Side-chain chemistry of a minibinder against a Bacteroidales DUF4268 protein

The site on this DUF4268 domain-containing protein from Bacteroidales posed a problem of mixed chemistry. Its largely helical surface set aromatic and small nonpolar residues among acidic and basic ones, so a binder had to cover the greasy patches while leaving the charges paired or in water. The binding effects described here, like the structures behind them, were predicted by computation and not measured.

Target sequence: MYSKEELKNLKLEFWESFAAFCEVQPYLRGRKKIWTLYDTKVKGVELKFDANRQGAYVILEVNHRSEDLRLEMFERLTWYKETLEQDFPEGLIWDICFVRENGRQVARIYVAKEGLDLHRRAHWGDFFTFMASQMYLLERNFMGIAEYLRE

Starting binder, 65 residues: MDEKAKELYFLILSGKLKLPWKAYGIYRYFKENGYEEEAEKFKEKLKKLLKEKLGDEDGDEAFKE

Predicted starting complex, target first:
Amino acid sequence: MYSKEELKNLKLEFWESFAAFCEVQPYLRGRKKIWTLYDTKVKGVELKFDANRQGAYVILEVNHRSEDLRLEMFERLTWYKETLEQDFPEGLIWDICFVRENGRQVARIYVAKEGLDLHRRAHWGDFFTFMASQMYLLERNFMGIAEYLRE
Amino acid sequence: MDEKAKELYFLILSGKLKLPWKAYGIYRYFKENGYEEEAEKFKEKLKKLLKEKLGDEDGDEAFKE
Repeated sequence: MYSKEELKNLKLEFWESFAAFCEVQPYLRGRKKIWTLYDTKVKGVELKFDANRQGAYVILEVNHRSEDLRLEMFERLTWYKETLEQDFPEGLIWDICFVRENGRQVARIYVAKEGLDLHRRAHWGDFFTFMASQMYLLERNFMGIAEYLRE
Repeated sequence: MDEKAKELYFLILSGKLKLPWKAYGIYRYFKENGYEEEAEKFKEKLKKLLKEKLGDEDGDEAFKE
């Protein structure tokens, strides 16, 4: 069991280690910023990771505070479902109403590898391998449709 | 072996790479991209580096599957 300070340090080490892992992946060469796209150029849409005690998650998140805008964007994304799911043989999980830890409601379209625990460093290789490859695919697919979402 | 793979291979062989998760990243790249024999040649050095960081049991587990 980790203290609050130990957990903070563990998470810092995890993300620093992920960055080091990514630096040597040739398919990521030239990317200065690993991910969260600093600006997807689509308002209310982010690409992000979640890594916790249940697994690794690679996420396209719709975070408009307005429920109407959030549901509208989610619907627009469904028009491109086939493109977004390219090279995801089992597809993506489409969750129109996800509640973050802080109670904020968002929509999420994601892929997950469950059964991994962030607190176990022996699992970190599997976290990194999944997160890097899956975000590469999701970002690539999203960038192929992003201009149609910028209306 | 392409030029990018050669760069990574020589980096591992130099013995100067002390960052365990960067080294593990090279190992996974080789394993997953048709360079399995090369990955096996330096796997024991990698295990040693990871065991120094994680402990013996967890270092061994990191190479399972």

At the start, the binder's second helix supplied most of the interface, from W21 to Y29. Its first helix lay by target V24 and P26, while its third helix and tail reached target E13 and R120 to A122. All mutations were in the binder, and each round was compared with the parent sequence, meaning the best design up to that point.

1. G25Y replaced a second-helix glycine whose backbone hydrogen-bonded to target Q25. With it introduced, the predicted affinity for the target fell sharply. The variant could not be placed reliably, probably because the helix approached too closely here to accommodate a ring.

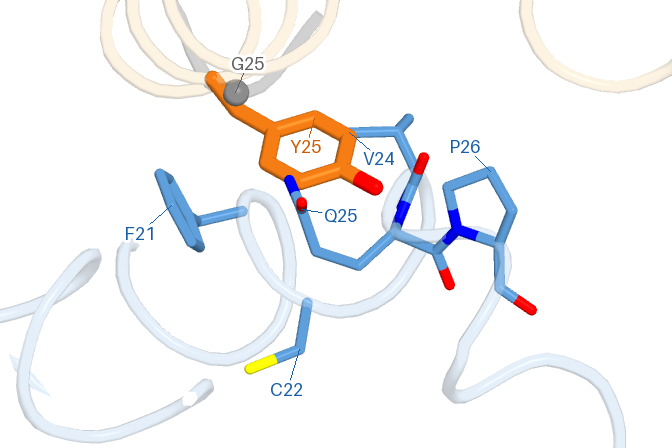
G25Y laid onto the parent pose, with the old residue gray, the new one orange and target F21, C22, V24, Q25 and P26 blue. Here and below, any dashes link polar atoms that lie close in one sampled model; the text counts only contacts that most of the models share.

2. Y24F removed the hydroxyl from a second-helix tyrosine that rested against target F21 and G125. The computed verdict for binding was severe impairment. No dependable pose emerged, which suggested that the aromatic ring alone did not do the tyrosine's whole job.

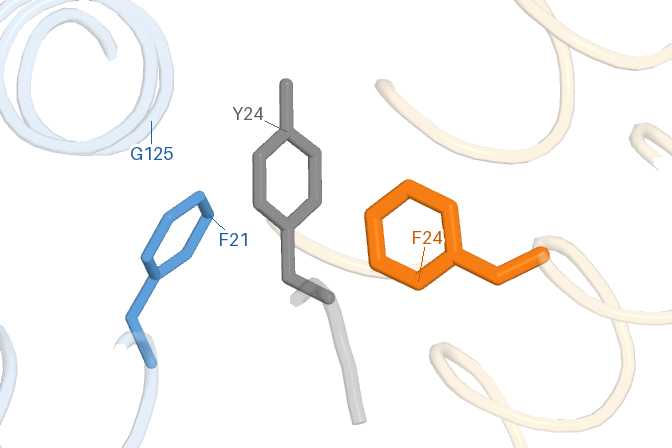
Y24F laid onto the parent pose, beside target F21 and G125.

3. K22I changed a second-helix lysine that lay across target A20, E23 and V24 and formed a salt bridge with E23. The variant showed a loss of predicted affinity. Its placement was uncertain, but isoleucine is shorter and uncharged, so losing the salt bridge was a likely cause.

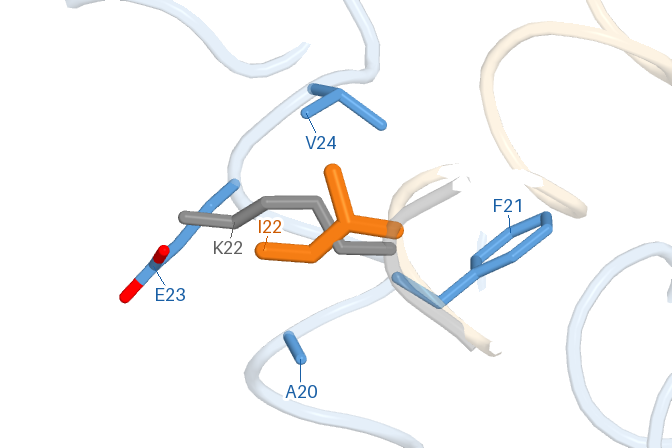
K22I with target A20, F21, E23 and V24.

4. Y29D put aspartate in place of the second-helix tyrosine that leaned on target P26. The model suggested that this left affinity far lower than before. No convincing complex formed. Aromatic rings pair well with proline, and a short carboxylate presumably offered no comparable surface.

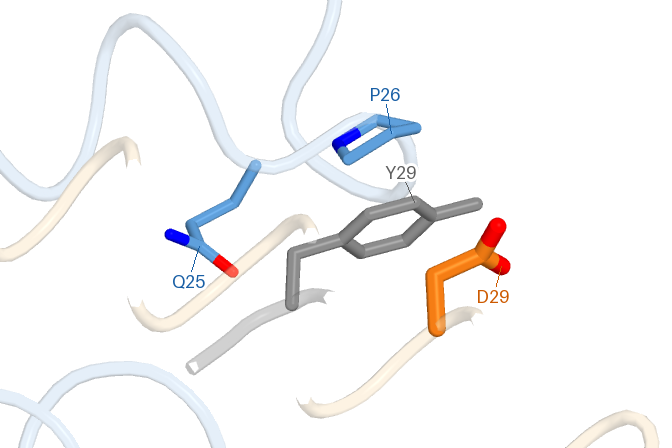
Y29D laid onto the parent pose, beside target Q25 and P26.

5. K22Y and Y24L together altered the lysine touching target A20, E23 and V24 and the tyrosine touching target F21 and G125. With both introduced, the modelled affinity dropped steeply. The binding geometry was unresolved. Losing the charge at one position or the phenolic ring at the other could have been responsible, and the round did not separate them.

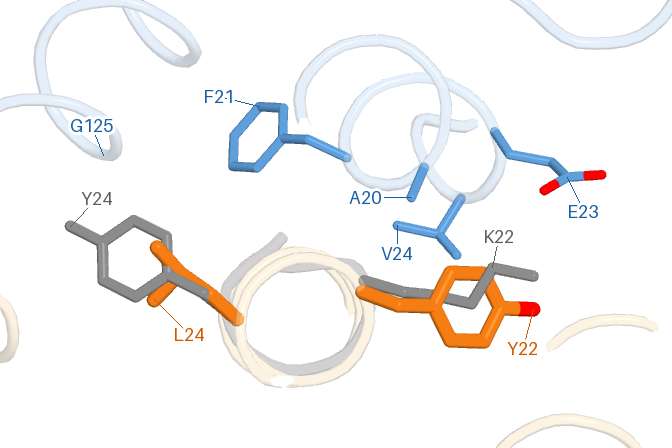
K22Y and Y24L with target A20, F21, E23, V24 and G125.

6. L8V shortened a first-helix leucine that met target V24 and P26, while L54Y replaced a third-helix leucine lying against target R121. The predicted verdict for binding was improvement, and both mutations entered the parent sequence. Binder Y54 kept the R121 contact and added a hydrogen bond to target E13, whereas binder V8 had no stable partner. Binder K4 shifted from target P26 to V24, binder M1 reached target P26, and binder L19 met target E16. The new hydrogen bond was a plausible contributor, but neither mutation was tested alone.

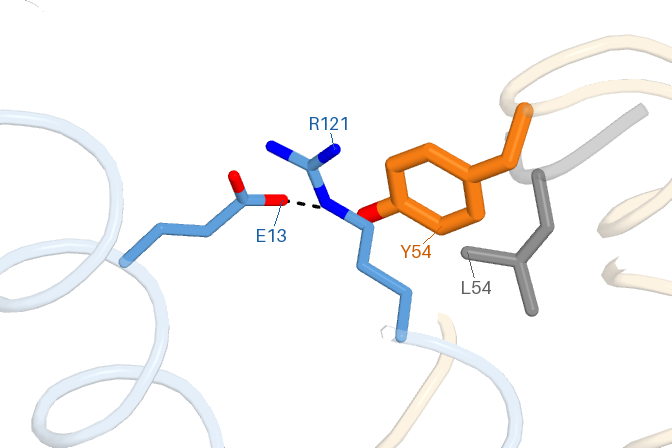
L54Y with target E13 and R121.

7. Y24F was tried in the new parent sequence, where the tyrosine still sat against target F21 and G125. The variant registered a loss of predicted affinity. This time phenylalanine held both contacts, so they did not explain the decline. The hydroxyl seemed to matter, although no hydrogen-bond partner was identified for it.

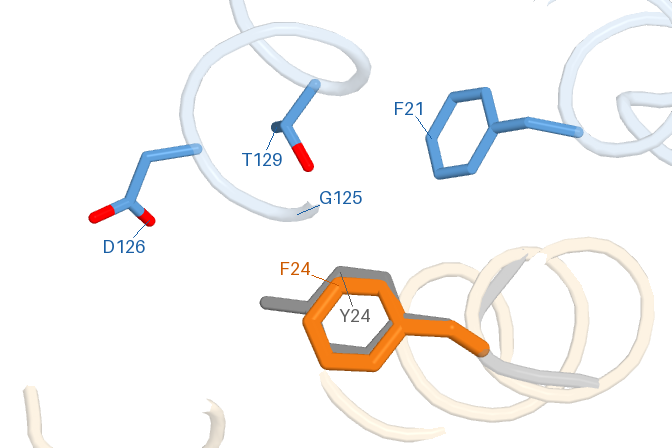
Y24F with target F21, G125, D126 and T129.

8. K4R in the first helix and I26E in the second changed two residues that both touched target V24. The model put affinity far below that of the parent sequence. It found no trustworthy pose. A carboxylate facing a nonpolar valine seemed more disruptive than an exchange of positive side chains, though the two effects were not isolated.

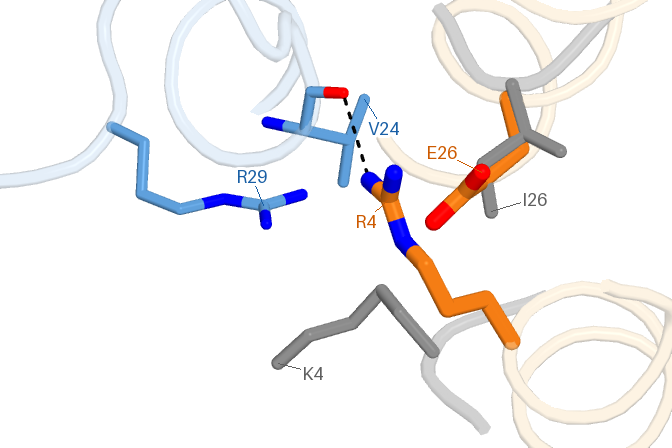
K4R and I26E with target V24 and R29.

9. W21M replaced the second-helix tryptophan nestled among target S17, R121, W124, G125 and F128. With methionine introduced, the expected affinity fell a long way. The variant had no well-defined position on the target. A slim, flexible chain probably could not fill the space occupied by the broad, rigid indole.

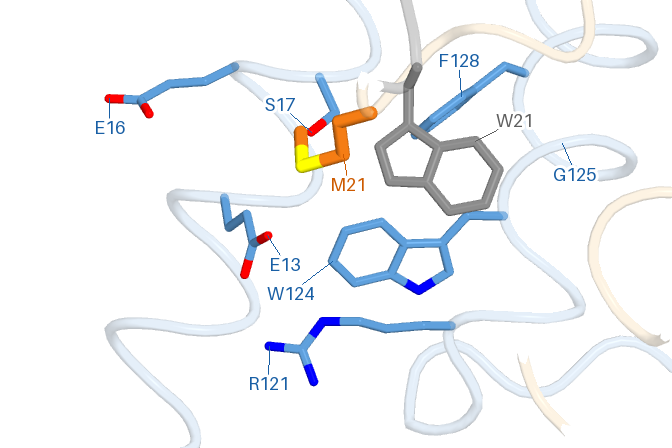
W21M laid onto the parent pose, among target residues including S17, R121, W124, G125 and F128.

10. Y24V placed a small branched residue where tyrosine covered target F21 and G125. For binding, the modelled verdict was heavy impairment. No reliable complex was obtained. Valine lacks both ring and hydroxyl and is a relatively poor helix former, any of which may have contributed.

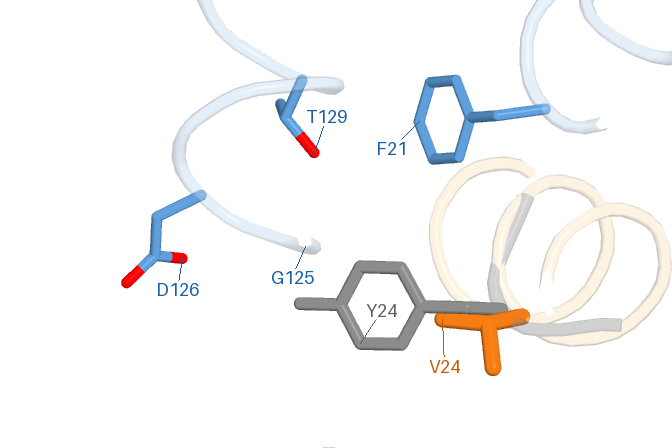
Y24V with target F21, G125, D126 and T129.

11. K4Y exchanged the first-helix lysine beside target V24 for an aromatic residue. The result was a predicted affinity loss. Yet the tyrosine hydrogen-bonded to the backbone of target V24 and lay against target P26 and R29. These apparently useful contacts left the outcome unexplained.

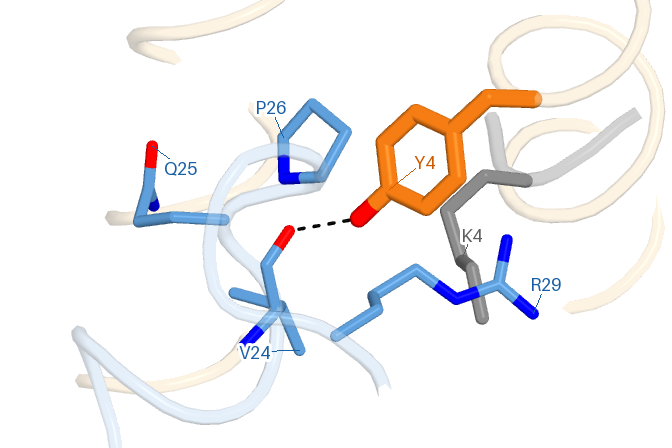
K4Y with target V24, Q25, P26 and R29, the old binder laid onto the new pose.

12. G59F added a ring at a glycine in the binder's tail that had no lasting contact with the target. The model suggested that this left affinity far higher than before, and the mutation was carried forward. The phenylalanine settled against target R121 and A122. Elsewhere, binder R28 gained a salt bridge to target D126 and contact with target T129, while binder E57 hydrogen-bonded to the backbone of target R121. The ring likely anchored a mobile tail on the nonpolar parts of arginine and alanine, which may have helped the other interactions form.

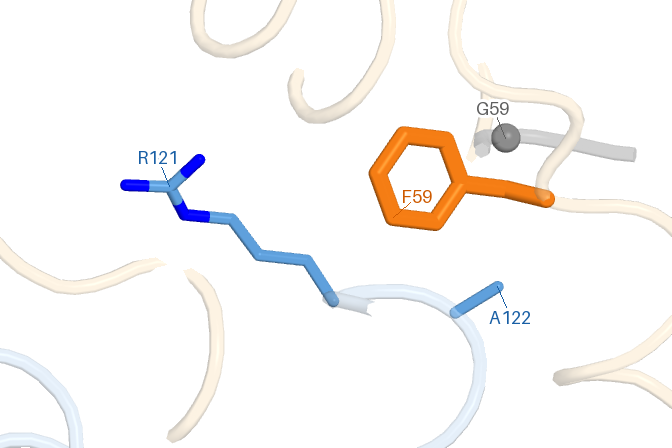
G59F with target R121 and A122.

13. M1W enlarged the binder's first residue, which rested on target P26. With tryptophan introduced, the computed affinity fell. The indole found no steady partner, binder K4 lost target V24, and binder L19 lost target E16 and A20. Binder D2 gained contact with target P26 and a salt bridge to target R29, and binder R28 reached target F21, but this rearrangement apparently did not compensate.

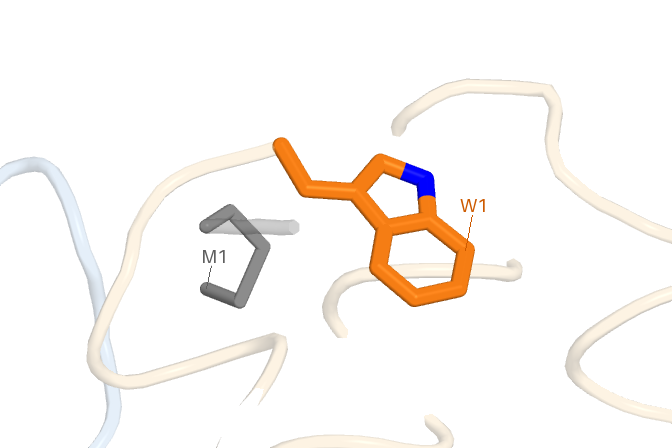
M1W, with the old binder laid onto the new pose and no target residue near enough to be drawn.

14. K22I was repeated in the current parent sequence, where lysine still bridged to target E23 and touched target A20 and V24. The predicted verdict was impaired binding. Isoleucine retained only the A20 contact, while binder L19 parted from target E16 and binder W21 from target R121. Together with round 3, this suggested that lysine's reach and charge both suited the position.

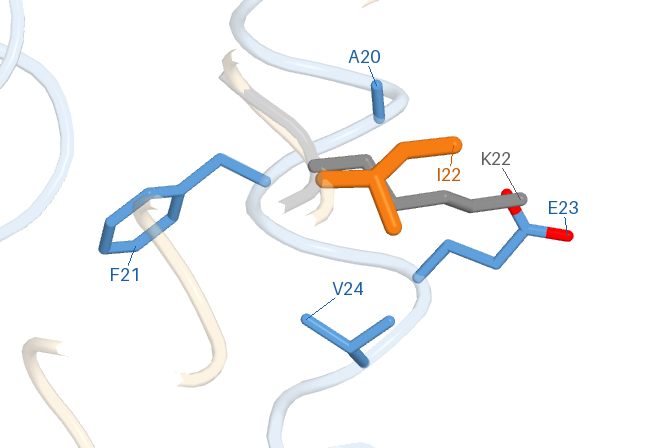
K22I beside target A20, F21, E23 and V24.

15. L19N put a polar amide in the loop before the second helix, where leucine had touched target E16 and A20. The variant brought a gain in predicted affinity and became the parent sequence. Asparagine hydrogen-bonded to target S17 and fitted against both S17 and A20, although binder E57 lost its hydrogen bond to the backbone of target R121. An amide probably matched this serine-bearing edge better than a hydrocarbon did.

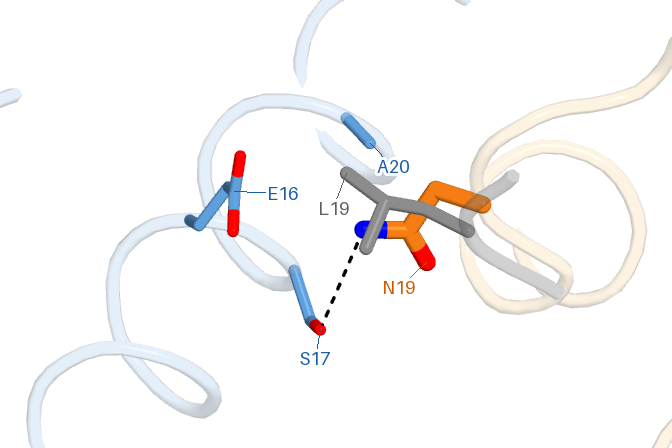
L19N with target E16, S17 and A20.

16. R28V removed a second-helix arginine that paired with target D126 and touched target T129, while E57D shortened a tail glutamate that lay along target R121 in a salt bridge. According to the model, the pair left affinity lower than before. The valine contacted target F21, the aspartate made no persistent contact, and binder W21 lost target R121. The missing salt bridges were a likely cause, with the share of each unknown.

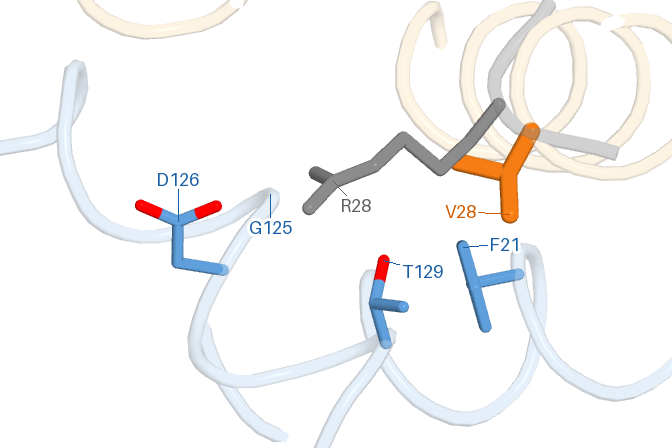
R28V with target F21, G125, D126 and T129.

17. W21L and Y54V replaced two aromatic residues, the tryptophan against target S17, R121, W124 and F128, and the tyrosine that hydrogen-bonded to target E13 and touched both E13 and R121. With the pair introduced, predicted affinity plunged. The binder could not be positioned with confidence. Both mutations removed packing surface and one removed a hydrogen bond, so either could have driven the loss.

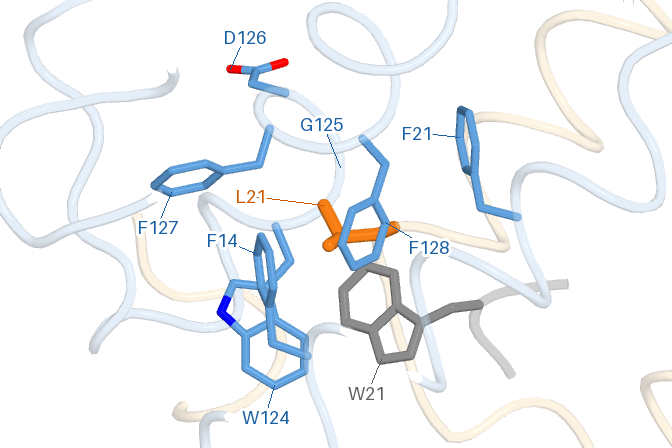
W21L laid onto the parent pose, among target residues including F14, F21, W124 and F128.

18. W21D substituted a small acid for the tryptophan enclosed by target S17, R121, W124 and F128. The computed verdict for binding was major impairment. No credible pose remained. Aspartate probably left the space unfilled while bringing a charge up against aromatic side chains.

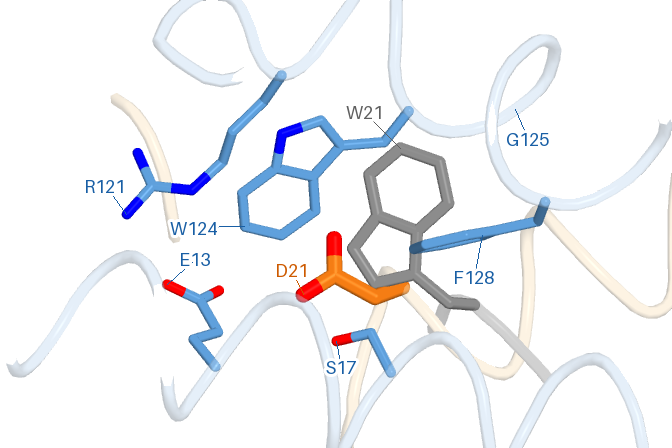
W21D laid onto the parent pose, with target E13, S17, R121, W124, G125 and F128.

19. A62L enlarged a tail alanine that sat against target A122. The variant came out at about parity in predicted affinity, and the parent sequence was kept. Leucine only grazed target A122 and G125, so its extra bulk apparently buried little useful surface.

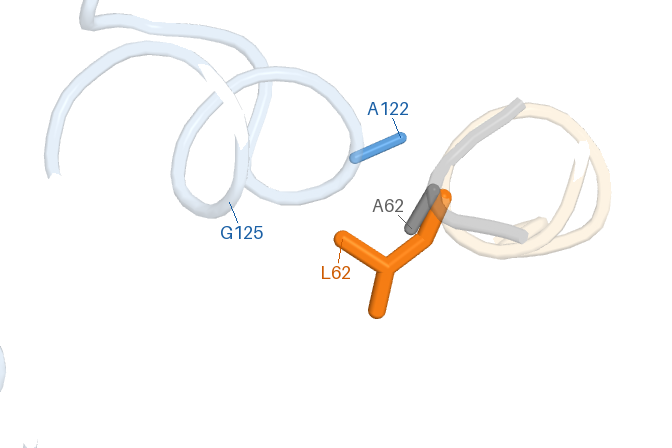
A62L with target A122 and G125.

The best design overall came from round 15 and carried L8V, L19N, L54Y and G59F. Its predicted binding was far better than that of the start, and its interface was modelled with confidence.

Final sequence: MDEKAKEVYFLILSGKLKNPWKAYGIYRYFKENGYEEEAEKFKEKLKKLLKEKYGDEDFDEAFKE

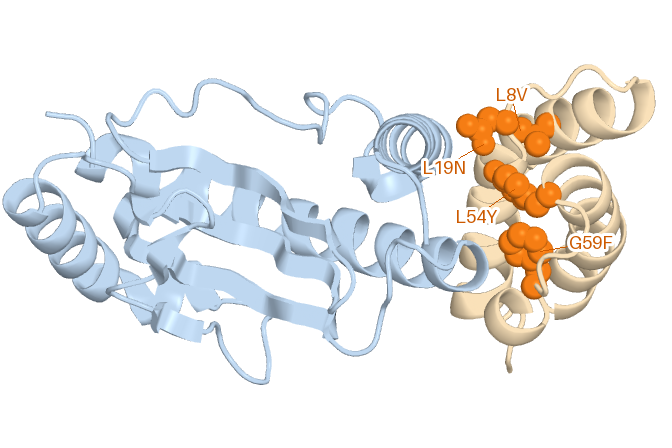
The whole final complex, with the target pale blue, the binder pale orange and the side chains that differ from the start as orange spheres.

The predictions favored an interface built around the binder's second helix. They called for tryptophan at 21 against target W124 and F128, tyrosine with its hydroxyl at 24 over target F21 and G125, and glycine at 25 beside target Q25. They also supported tyrosine at 29 on target P26 and, less directly, a nonpolar residue at 26 against target V24. Around this core, the preferred design used long charged side chains, pairing binder K22, R28, E57 and E61 with target E23, D126, R121 and R120, respectively. Of those binder residues, only K22 was varied alone, and E61 was never varied.

At the edges, the predictions favored phenylalanine at binder position 59 against target R121 and A122, and a small amide at position 19 facing target S17. Tyrosine at binder position 54, reaching target E13, was favored in combination with L8V. They argued against shrinking the core aromatics, crowding binder G25, placing acids against nonpolar patches, or trading salt bridges for short hydrophobic side chains. Extra bulk was no general remedy, since aromatics at binder positions 1 and 4 lowered predicted affinity and leucine at 62 left it about the same.